The target was a cold-shock domain (CSD) protein from the DPANN group of archaea, possibly one domain of a larger chain. Its site was a face of β-strands bearing exposed phenylalanines, bordered by loops with charged side chains.

Target sequence: MKGTVKFFNEGKGFGFIAGEDGKEYFVHKSGLKEGVTLNENDAVTFDVEEGDRGPKAANVAKEGSEAAPKSSEDKPKDPE

The starting binder, an antibody Fv, had no reliably predicted placement on the target: VH: QVQLQESGPGLVKPSQTLSLTCSFSGFKLTSKYQRIGWIRQPSGKGLEWLAYINSDGDTDYNPSLKSRLTISKDTSKNQVSLKITSVTAADTAVYFCARKEGFPTDYWGQGTLVTVSS VL: DIQMTQSTSSLSASVGDRVTITCRASQRIGDYLAWYQQKPGKAVKLLIYYADYLESGVPSRFSGSGSGTDYTLTISSLQQEDFATYFCQQNYNTSPTFGQGTKLEIK

Predicted complex (target, then binder):
């Protein structure tokens, strides 16, 4: 799944990702791929954790070398 | 180091307006995902959330108290304030200022006691 | 409103004991659950967030578990400084609510 980082607190090791499905996903530093650091508005790919837990991201990786696609006309695709 | 300090009147008479100020340091309120707000605890009772405000001035209020609450911020002074109108004895509590980042309330002040009494 | 219930209001244990404190939500909360420690005259301290993640600076003897509606805080080897009241809290919706608290008394 693709998404955009809402925020990530490096000191505490958690944050949230806005998924392309309009849902908010919790991310812990243990769910990042090796060497990944997250900043607000980074474009990412991630797996949704299956099972009985709430919305949580795993295997998070950055999408490309740029923080966000420049094709965004200052408006999100999801109106929420 | 993140710190939050509550300041309040100590004693307020019934029907008056209670005003509280939270002064914070060790961070700036610059992310819309950070919220500073107020949680209270009557003596020997549970915690009750009152209000939050973020960097954009977006507010959230406890629906059961919303008509009596006003939260505001002064970013130049690193302060967040709460007003509670028409107070009664039921508003006697320890009032905590607290910071929320996304979901958890990660930093709290020590609290300030406010007593509503004649 | 989502009600958070801590069925035990007070618990007595000895230093070195394994202690569990339970919390039940009135509906599923997607693991948006935190645990807090409150000591008289001190700022409330975050222990556990998202049901089972340890806050930075919190001793590793604290752990969280559970899912759905049933959640547990565990202290694996109780220390004298762990005398406190422990609260759970949900933040699944826009109206965070707290459990009533469990007071942990050290024998």
């Amino acid at each position: 799944m693709k998404g955009t980082v809402k925020f990530f607190n490096e000191g505490k090791g958690f944050g949230f990702i806005a998924g392309e499905d309009g849902k908010e996903y919790f991310v812990h530093k243990s769910g990042l791929k090796e060497g990944v650091t997250l900043n607000e508005n980074d474009a990412v790919t991630f797996d949704v954790e299956e099972g009985d837990r709430g919305p949580k991201a795993a295997n998070v990786a950055k999408e490309g070398s740029e923080a966000a696609p420049k094709s965004s006309e200052d408006k999100p695709k999801d109106p929420e | 180091q993140v710190q939050l300090q509550e300041s309040g009147p100590g004693l307020v008479k019934p029907s008056q307006t209670l005003s509280l100020t939270c002064s914070f340091s060790g961070f700036k309120l610059t992310s819309k995902y950070q919220r500073i707000g107020w949680i209270r605890q009557p003596s020997g009772k549970g915690l009750e959330w009152l209000a939050y405000i973020n960097s954009d001035g977006d507010t959230d209020y406890n629906p059961s108290l919303k008509s009596r609450l006003t939260i505001s911020k002064d970013t130049s002074k690193n302060q967040v304030s709460l007003k509670i109108t028409s107070v009664t004895a039921a508003d006697t509590a320890v009032y905590f200022c607290a910071r929320k980042e996304g979901f958890p309330t990660d930093y709290w002040g020590q609290g300030t006691l406010v007593t509503v009494s004649s | 409103d989502i009600q958070m219930t801590q069925s035990t209001s007070s618990l007595s244990a000895s230093v070195g004991d394994r202690v569990t404190i339970t919390c039940r939500a009135s509906q599923r909360i997607g693991d948006y659950l935190a645990w807090y420690q409150q000591k008289p005259g001190k700022a409330v301290k975050l222990l556990i967030y998202y049901a089972d993640y340890l806050e930075s600076g919190v001793p590793s003897r604290f752990s969280g578990s559970g899912s759905g509606t049933d959640y547990t805080l565990t202290i694996s080897s109780l220390q004298q400084e762990d005398f406190a009241t422990y609260f759970c809290q949900q933040n699944y919706n826009t109206s965070p609510t707290f459990g009533q608290g469990t007071k942990l008394e050290i024998k």

All structures and binding effects described here were predicted by computer, and none was measured at the bench. Binder residues are marked HC (heavy chain) or LC (light chain), and unmarked residues belong to the target. Numbering runs sequentially along each chain.

The first variant combined HC p.Arg99Gln with LC p.Asp31Ser, p.Tyr49Met and p.Tyr53Ser, and was predicted to bind worse than the start. It gave up charges and aromatic rings, but neither design docked convincingly, so contacts could not explain the result.

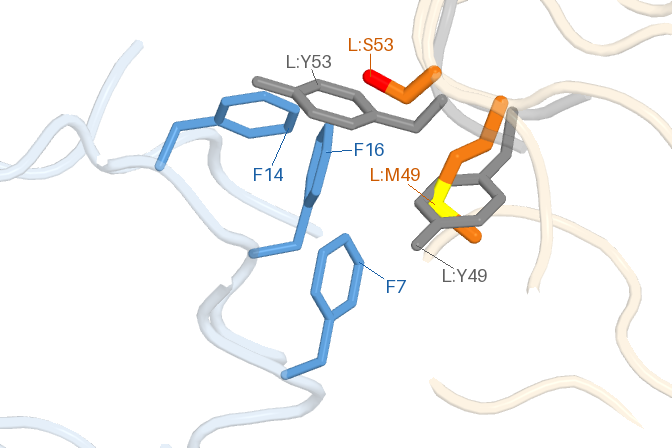
LC p.Tyr49Met and p.Tyr53Ser are overlaid near target Phe7, Phe14 and Phe16, with old side chains gray, new ones orange and target residues blue. Throughout, dashed lines are the polar contacts of just the one model drawn; the discussion ignores those that don't recur across predictions.

LC p.Tyr49Glu and p.Asp52Glu also came out behind in the prediction. Making a framework tyrosine acidic and lengthening an acid in CDR-L2 left the placement unresolved, and the start remained the running best.

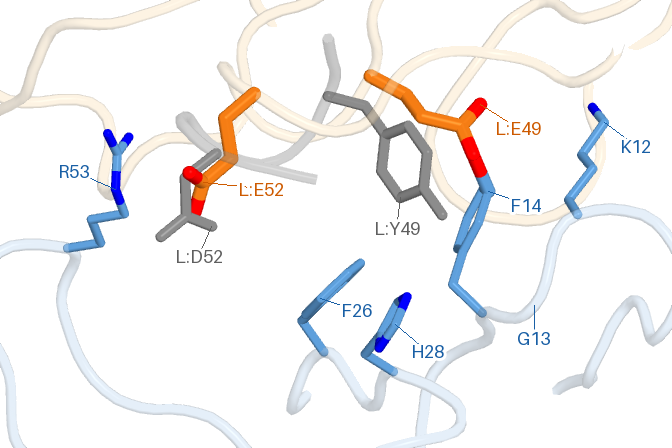
LC p.Tyr49Glu and p.Asp52Glu are shown with target Phe14, Phe26, His28 and Arg53.

A variant carrying HC p.Asn54Asp and p.Phe103Ile with LC p.Asp31Asn and p.Asp52Ala was predicted to bind worse. It redistributed charge and removed a CDR-H3 ring, again without a dependable structure to interpret.

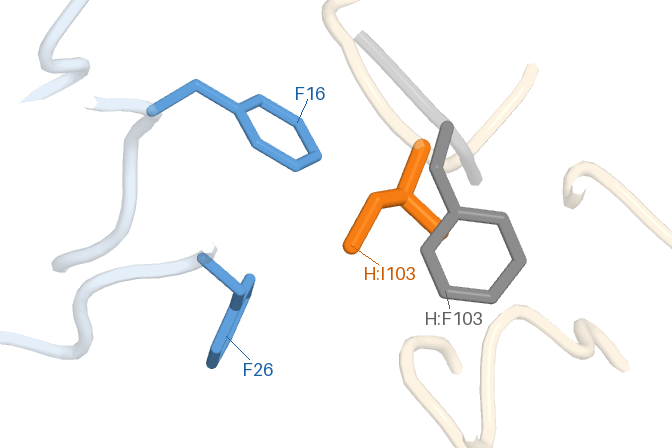
HC p.Phe103Ile is shown with target Phe16 and Phe26.

With HC p.Glu101Leu and p.Gly102Glu, the design came out far ahead in the prediction and became the running best. A defined complex emerged. In CDR-H3, HC Leu101 lay against Lys12 and Phe14, while HC Glu102 rested on Phe7 and Phe16 and formed a salt bridge with Lys6, despite the like charge of nearby Glu24. Together they plausibly brought hydrocarbon to the aromatic face and an acid to its basic edge, though neither was tested alone.

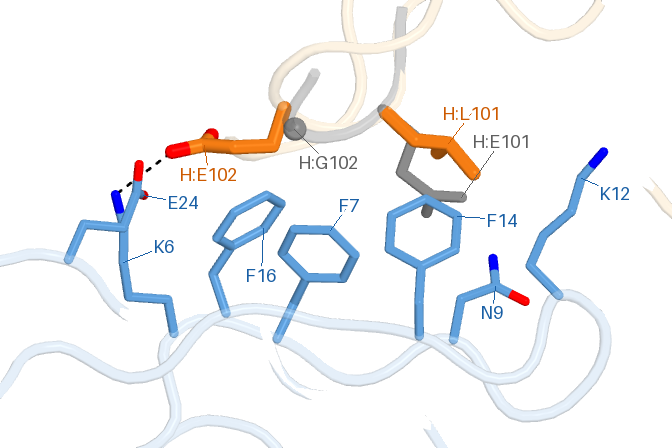
HC p.Glu101Leu and p.Gly102Glu appear among target Lys6, Phe7, Lys12, Phe14 and Phe16.

Adding HC p.Leu101Ile and p.Pro104Trp with LC p.Tyr32Phe and p.Asp52Gln made predicted binding far worse, and the placement became uncertain. Both HC positions had touched Phe14, where altered branching or a bulky indole may have fitted poorly. The LC mutations removed a hydroxyl bonded to Glu24 and a charge paired with Arg53.

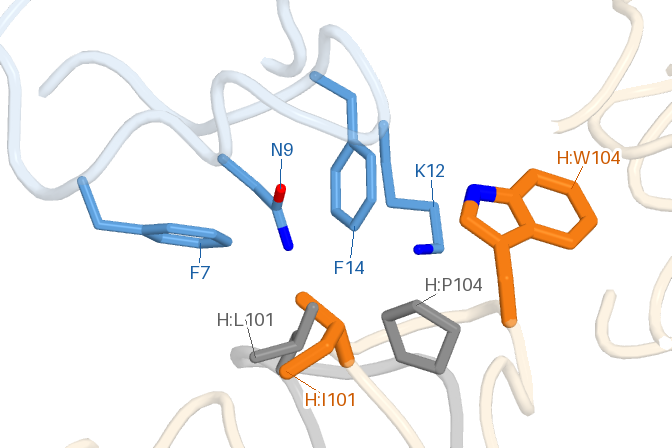
HC p.Leu101Ile and p.Pro104Trp are drawn with target Phe7, Asn9, Lys12 and Phe14.

LC p.Asp31Trp, p.Tyr49Phe and p.Tyr53Phe fell far behind in the prediction, leaving no trustworthy complex. Phenylalanine kept the rings that had covered Phe14, Phe26 and His28, but could not reproduce the hydrogen bond from LC Tyr53 to Lys56. Tryptophan forfeited the salt bridge from LC Asp31 to Arg53. These polar anchors may have helped orient the binder.

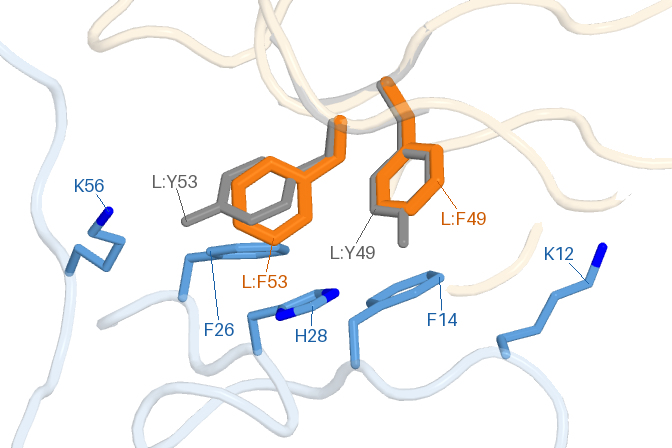
LC p.Tyr53Phe and p.Tyr49Phe are overlaid near target Phe14, Phe26, His28 and Lys56.

The variant with HC p.Tyr33Trp and p.Asp106Arg plus LC p.Ala51Asp was predicted to bind far worse and could not be placed reliably. HC Asp106 had paired with Lys12, which arginine would be expected to repel. A larger ring against Lys6 and Phe7, or the new acid at the fringe of Arg53, might also have contributed.

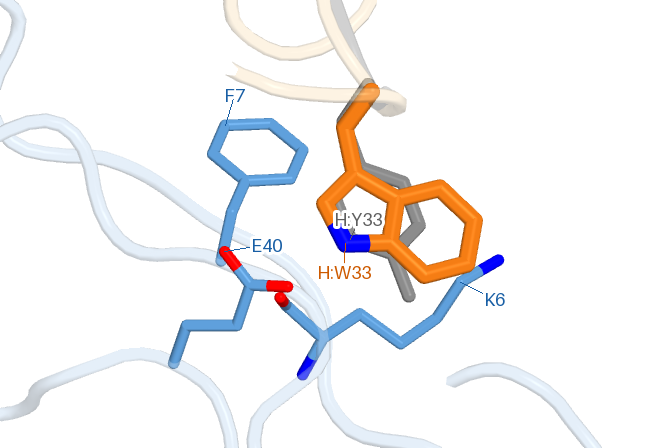
HC p.Tyr33Trp is overlaid near target Lys6, Phe7 and Glu40.

HC p.Glu102Asn with LC p.Asp31Asn and p.Tyr32Arg came out behind in the prediction. The amides still touched Phe7, Phe16 and Arg53, but the salt bridges to Lys6 and Arg53 from these positions disappeared. HC Asn102 gained a hydrogen bond to Glu24, and LC Arg32 exchanged ring packing on Phe16 for bonds to the backbone of Arg53 and Pro55. The gains apparently did not cover the losses.

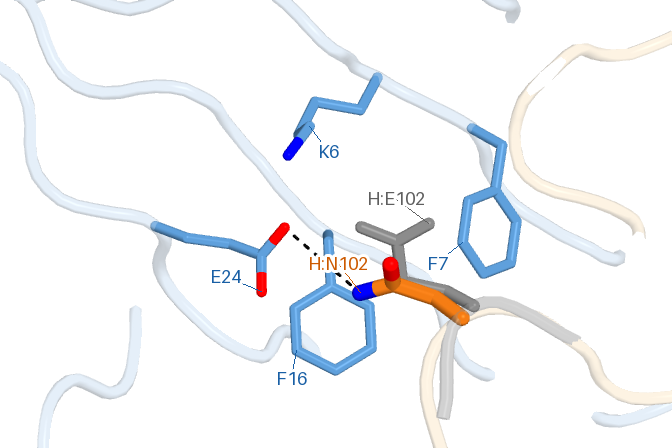
HC p.Glu102Asn is shown with target Lys6, Phe7, Phe16 and Glu24.

Predicted binding was far worse for HC p.Arg99Lys, p.Glu102Asp and p.Asp106Glu with LC p.Tyr53Leu, and no clear docking remained. Charges were conserved, but the acids serving Lys6 and Lys12 changed in reach. Leucine also lacked the ring that had met Phe26 and His28 and the hydroxyl that had bonded to Lys56, suggesting that geometry mattered alongside charge.

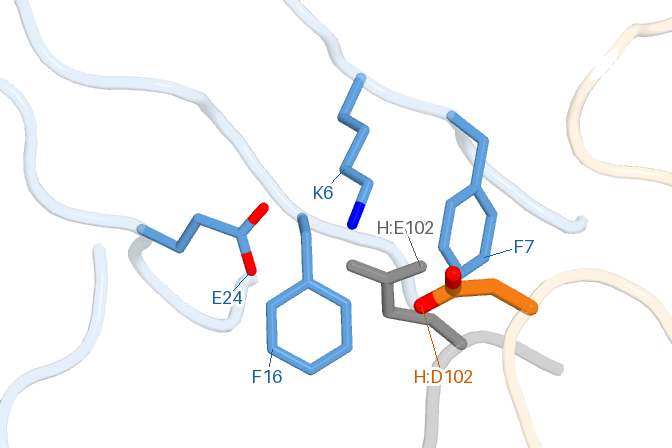
HC p.Glu102Asp appears beside target Lys6, Phe7, Phe16 and Glu24.

HC p.Lys32His and p.Glu102Gly with LC p.Tyr50Leu left the design far behind in the prediction, its position unresolved. Glycine removed the side chain spanning Lys6, Phe7 and Phe16. LC Tyr50 had lain against Phe26 and Gly54 and bonded to the Pro55 backbone, a double role beyond leucine's chemistry. HC Lys32 had only grazed Glu40.

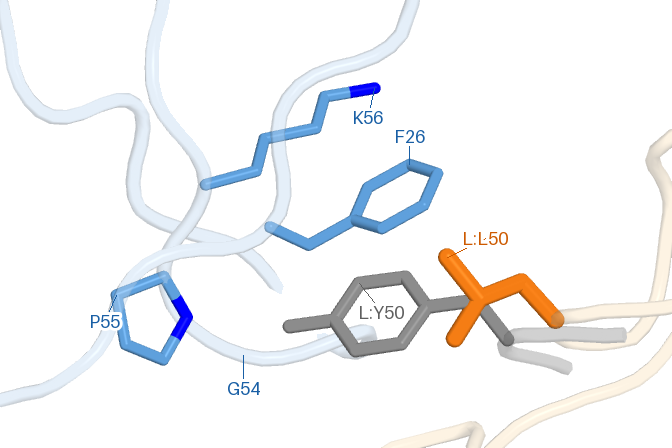
LC p.Tyr50Leu is drawn with target Phe26, Gly54, Pro55 and Lys56.

Combining HC p.Ser31Ala and p.Tyr33Ser with LC p.Asp31Leu gave far worse predicted binding and an uncertain complex. HC Ser31 had made no lasting contact, so likelier causes were the loss of the CDR-H1 ring on Lys6 and Phe7 and of the CDR-L1 acid holding Arg53 and the Gly54 backbone.

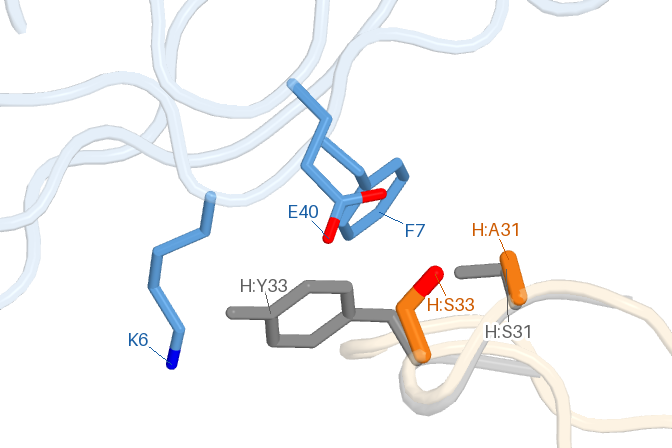
HC p.Tyr33Ser and p.Ser31Ala are overlaid near target Lys6, Phe7 and Glu40.

HC p.Lys28Leu with LC p.Asp31Asn was predicted to bind worse. The HC position made no steady contact in either form. LC Asn31 stayed against Arg53 but lost the salt bridge and the bond to Gly54, while LC Tyr32 released Glu24 and LC Tyr50 left Gly54. Neutralizing the acid was the more visible cause, though it was not isolated.

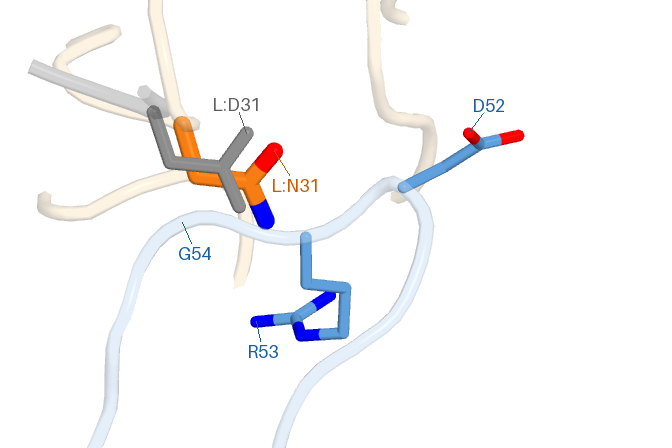
LC p.Asp31Asn is shown with target Asp52, Arg53 and Gly54.

A variant with HC p.Tyr33His and p.Gln34Ile and LC p.Asp52Glu and p.Glu55Asp came out ahead in the prediction and became the running best. HC His33 preserved the packing on Lys6 and Phe7 and added a hydrogen bond to the Lys6 backbone. The longer LC Glu52 reached Lys56 as well as Arg53, LC Asp55 kept the salt bridge to Lys12, and HC Ile34 had no steady target partner. HC Leu101 also spread onto Phe7 and Asn9, so the gain may have had several sources.

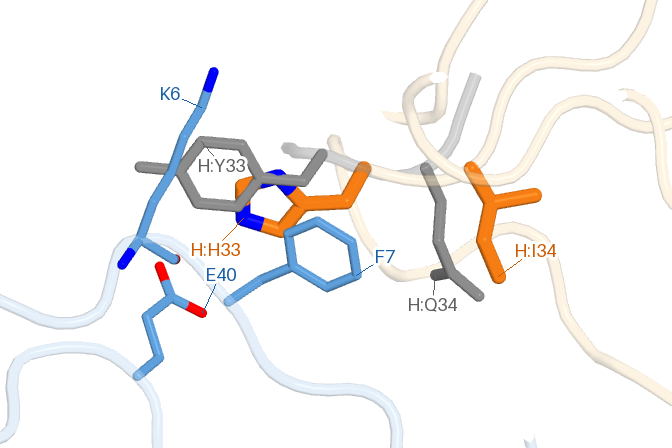
HC p.Tyr33His and p.Gln34Ile appear with target Lys6, Phe7 and Glu40.

On this background, HC p.Arg99Tyr and p.Glu102Thr with LC p.Asp31Met and p.Tyr32Ile were predicted to bind far worse. Threonine and methionine retained some packing but surrendered the salt bridges to Lys6 and Arg53. LC Ile32 lost touch with Phe16, and HC Tyr99 found no partner. New LC contacts with target Asp52 evidently did not compensate.

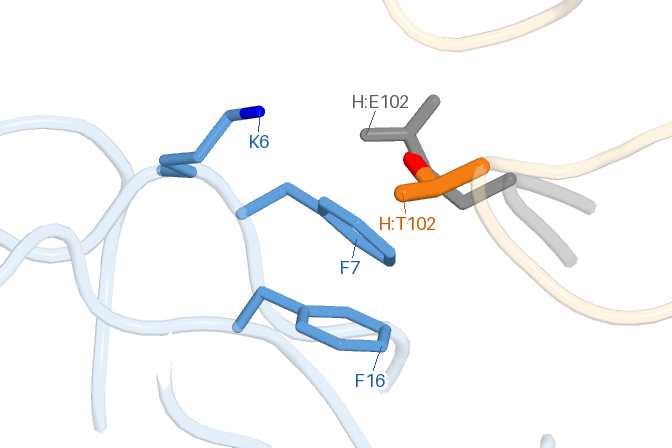
HC p.Glu102Thr is drawn with target Lys6, Phe7 and Phe16.

The prediction put HC p.Arg99Asn, p.Asp106Ser and p.Tyr107Thr far behind, with no dependable placement. HC Arg99 had merely brushed Lys12, but HC Asp106 and HC Tyr107 had held it through charge and packing. The smaller, neutral replacements probably dismantled that seat for the lysine.

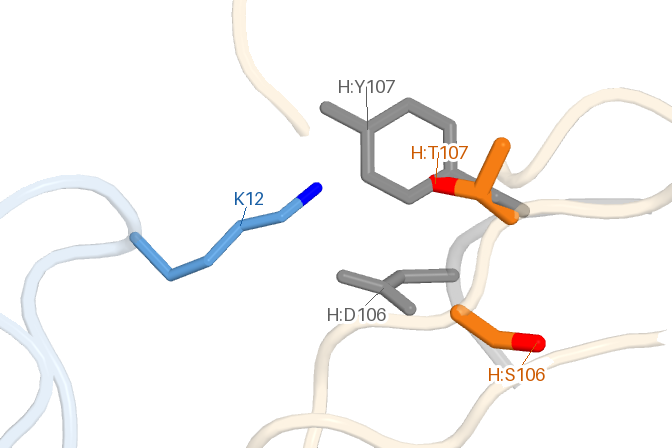
HC p.Asp106Ser and p.Tyr107Thr are overlaid beside target Lys12.

HC p.Glu102Ala with LC p.Asp31Asn and p.Glu52Asp was predicted to bind worse. Alanine reached only Phe7, giving up Lys6 and Phe16. LC Asn31 had no charge to offer Arg53, and the shortened LC Asp52 kept Arg53 but lost Lys56. Each mutation thus removed a salt bridge, a plausible reason for the decline.

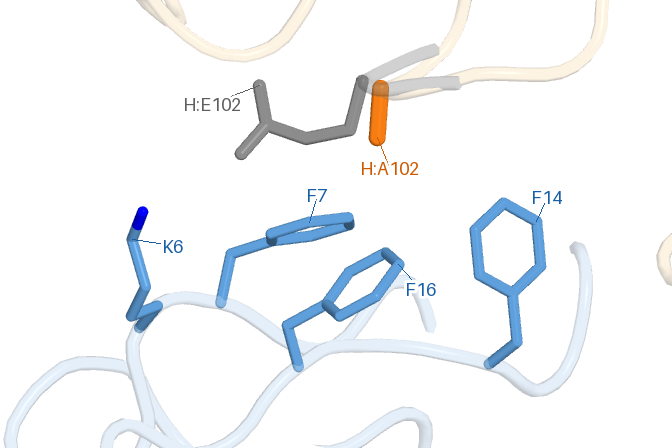
HC p.Glu102Ala is shown with target Lys6, Phe7, Phe14 and Phe16.

HC p.Thr30Asn and p.Pro104Leu with LC p.Asp31Asn were predicted to bind better, giving a new running best. HC Leu104 touched Phe14 as proline had, but neighboring HC Phe103 now settled against Phe14, Phe16 and Phe26, perhaps because the loop was freed from proline's constraint. That packing seemingly outweighed the loss of the Lys6 contacts and of the polar bonds from LC Asp31. HC Asn30 made no lasting contact.

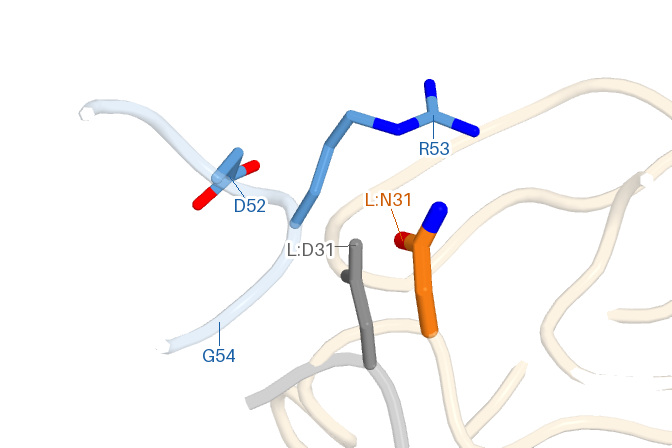
LC p.Asp31Asn appears beside target Asp52, Arg53 and Gly54.

With HC p.Phe103Asn and LC p.Tyr49Arg, the design came out far behind in the prediction and lost its defined placement. Asparagine removed the ring lying on the phenylalanine cluster. LC Tyr49 had touched Phe14 and His28 and bonded to His28 and the Lys12 backbone, a setting probably ill suited to arginine's positive charge.

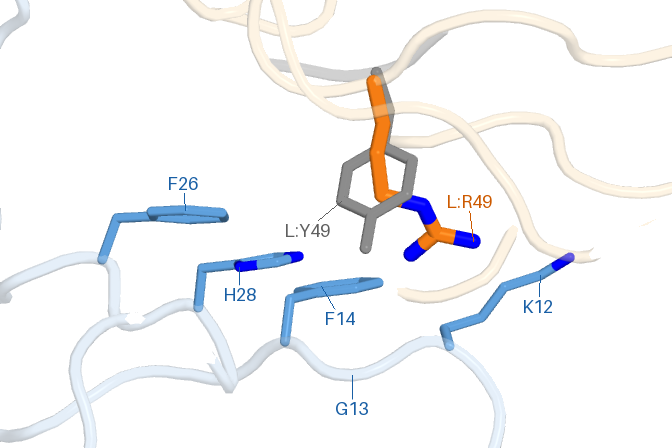
LC p.Tyr49Arg is overlaid near target Lys12, Phe14, Phe26 and His28.

The best design overall carried HC p.Thr30Asn, p.Tyr33His, p.Gln34Ile, p.Glu101Leu, p.Gly102Glu and p.Pro104Leu, with LC p.Asp31Asn, p.Asp52Glu and p.Glu55Asp. It was predicted to bind far better than the start, although its interface was modelled with only moderate confidence.

Final sequence: VH: QVQLQESGPGLVKPSQTLSLTCSFSGFKLNSKHIRIGWIRQPSGKGLEWLAYINSDGDTDYNPSLKSRLTISKDTSKNQVSLKITSVTAADTAVYFCARKLEFLTDYWGQGTLVTVSS VL: DIQMTQSTSSLSASVGDRVTITCRASQRIGNYLAWYQQKPGKAVKLLIYYAEYLDSGVPSRFSGSGSGTDYTLTISSLQQEDFATYFCQQNYNTSPTFGQGTKLEIK

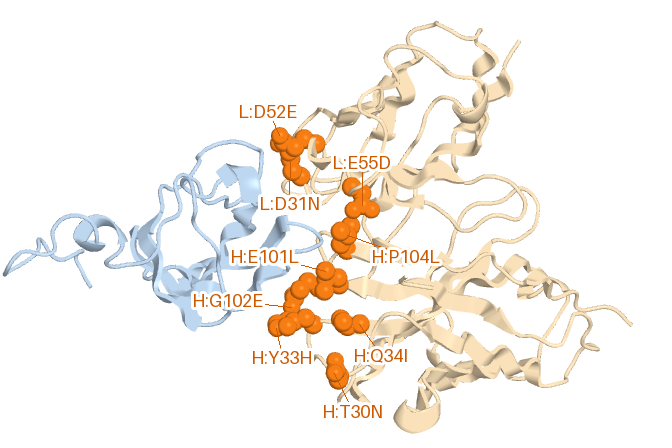
The whole final complex shows the target in pale blue and the binder in pale orange, with side chains that differ from the start as orange spheres.

The predictions favored a binder that covered Phe7, Phe14, Phe16 and Phe26 with nonpolar surface. HC Leu101, HC Phe103 and HC Leu104 supplied much of it, joined by tyrosines at LC 32, 49, 50 and 53, the last three also making hydrogen bonds. Around this core they favored complementary charges: HC Asp106 and LC Asp55 for Lys12, LC Glu52 for Arg53, HC Lys32 for Glu40, and LC Arg28 for target Asp52. HC His33 linked Phe7 with Glu40. Every variant that replaced HC Glu102 fell behind, although its salt bridge was absent from the final model, while loss of the acid at LC 31 was tolerated only alongside new aromatic packing. Because mutations came in groups, these preferences remained inferences, but the predictions argued against stripping interface tyrosines of their rings or hydroxyls, making the core polar, and removing or reversing the charge facing Lys12.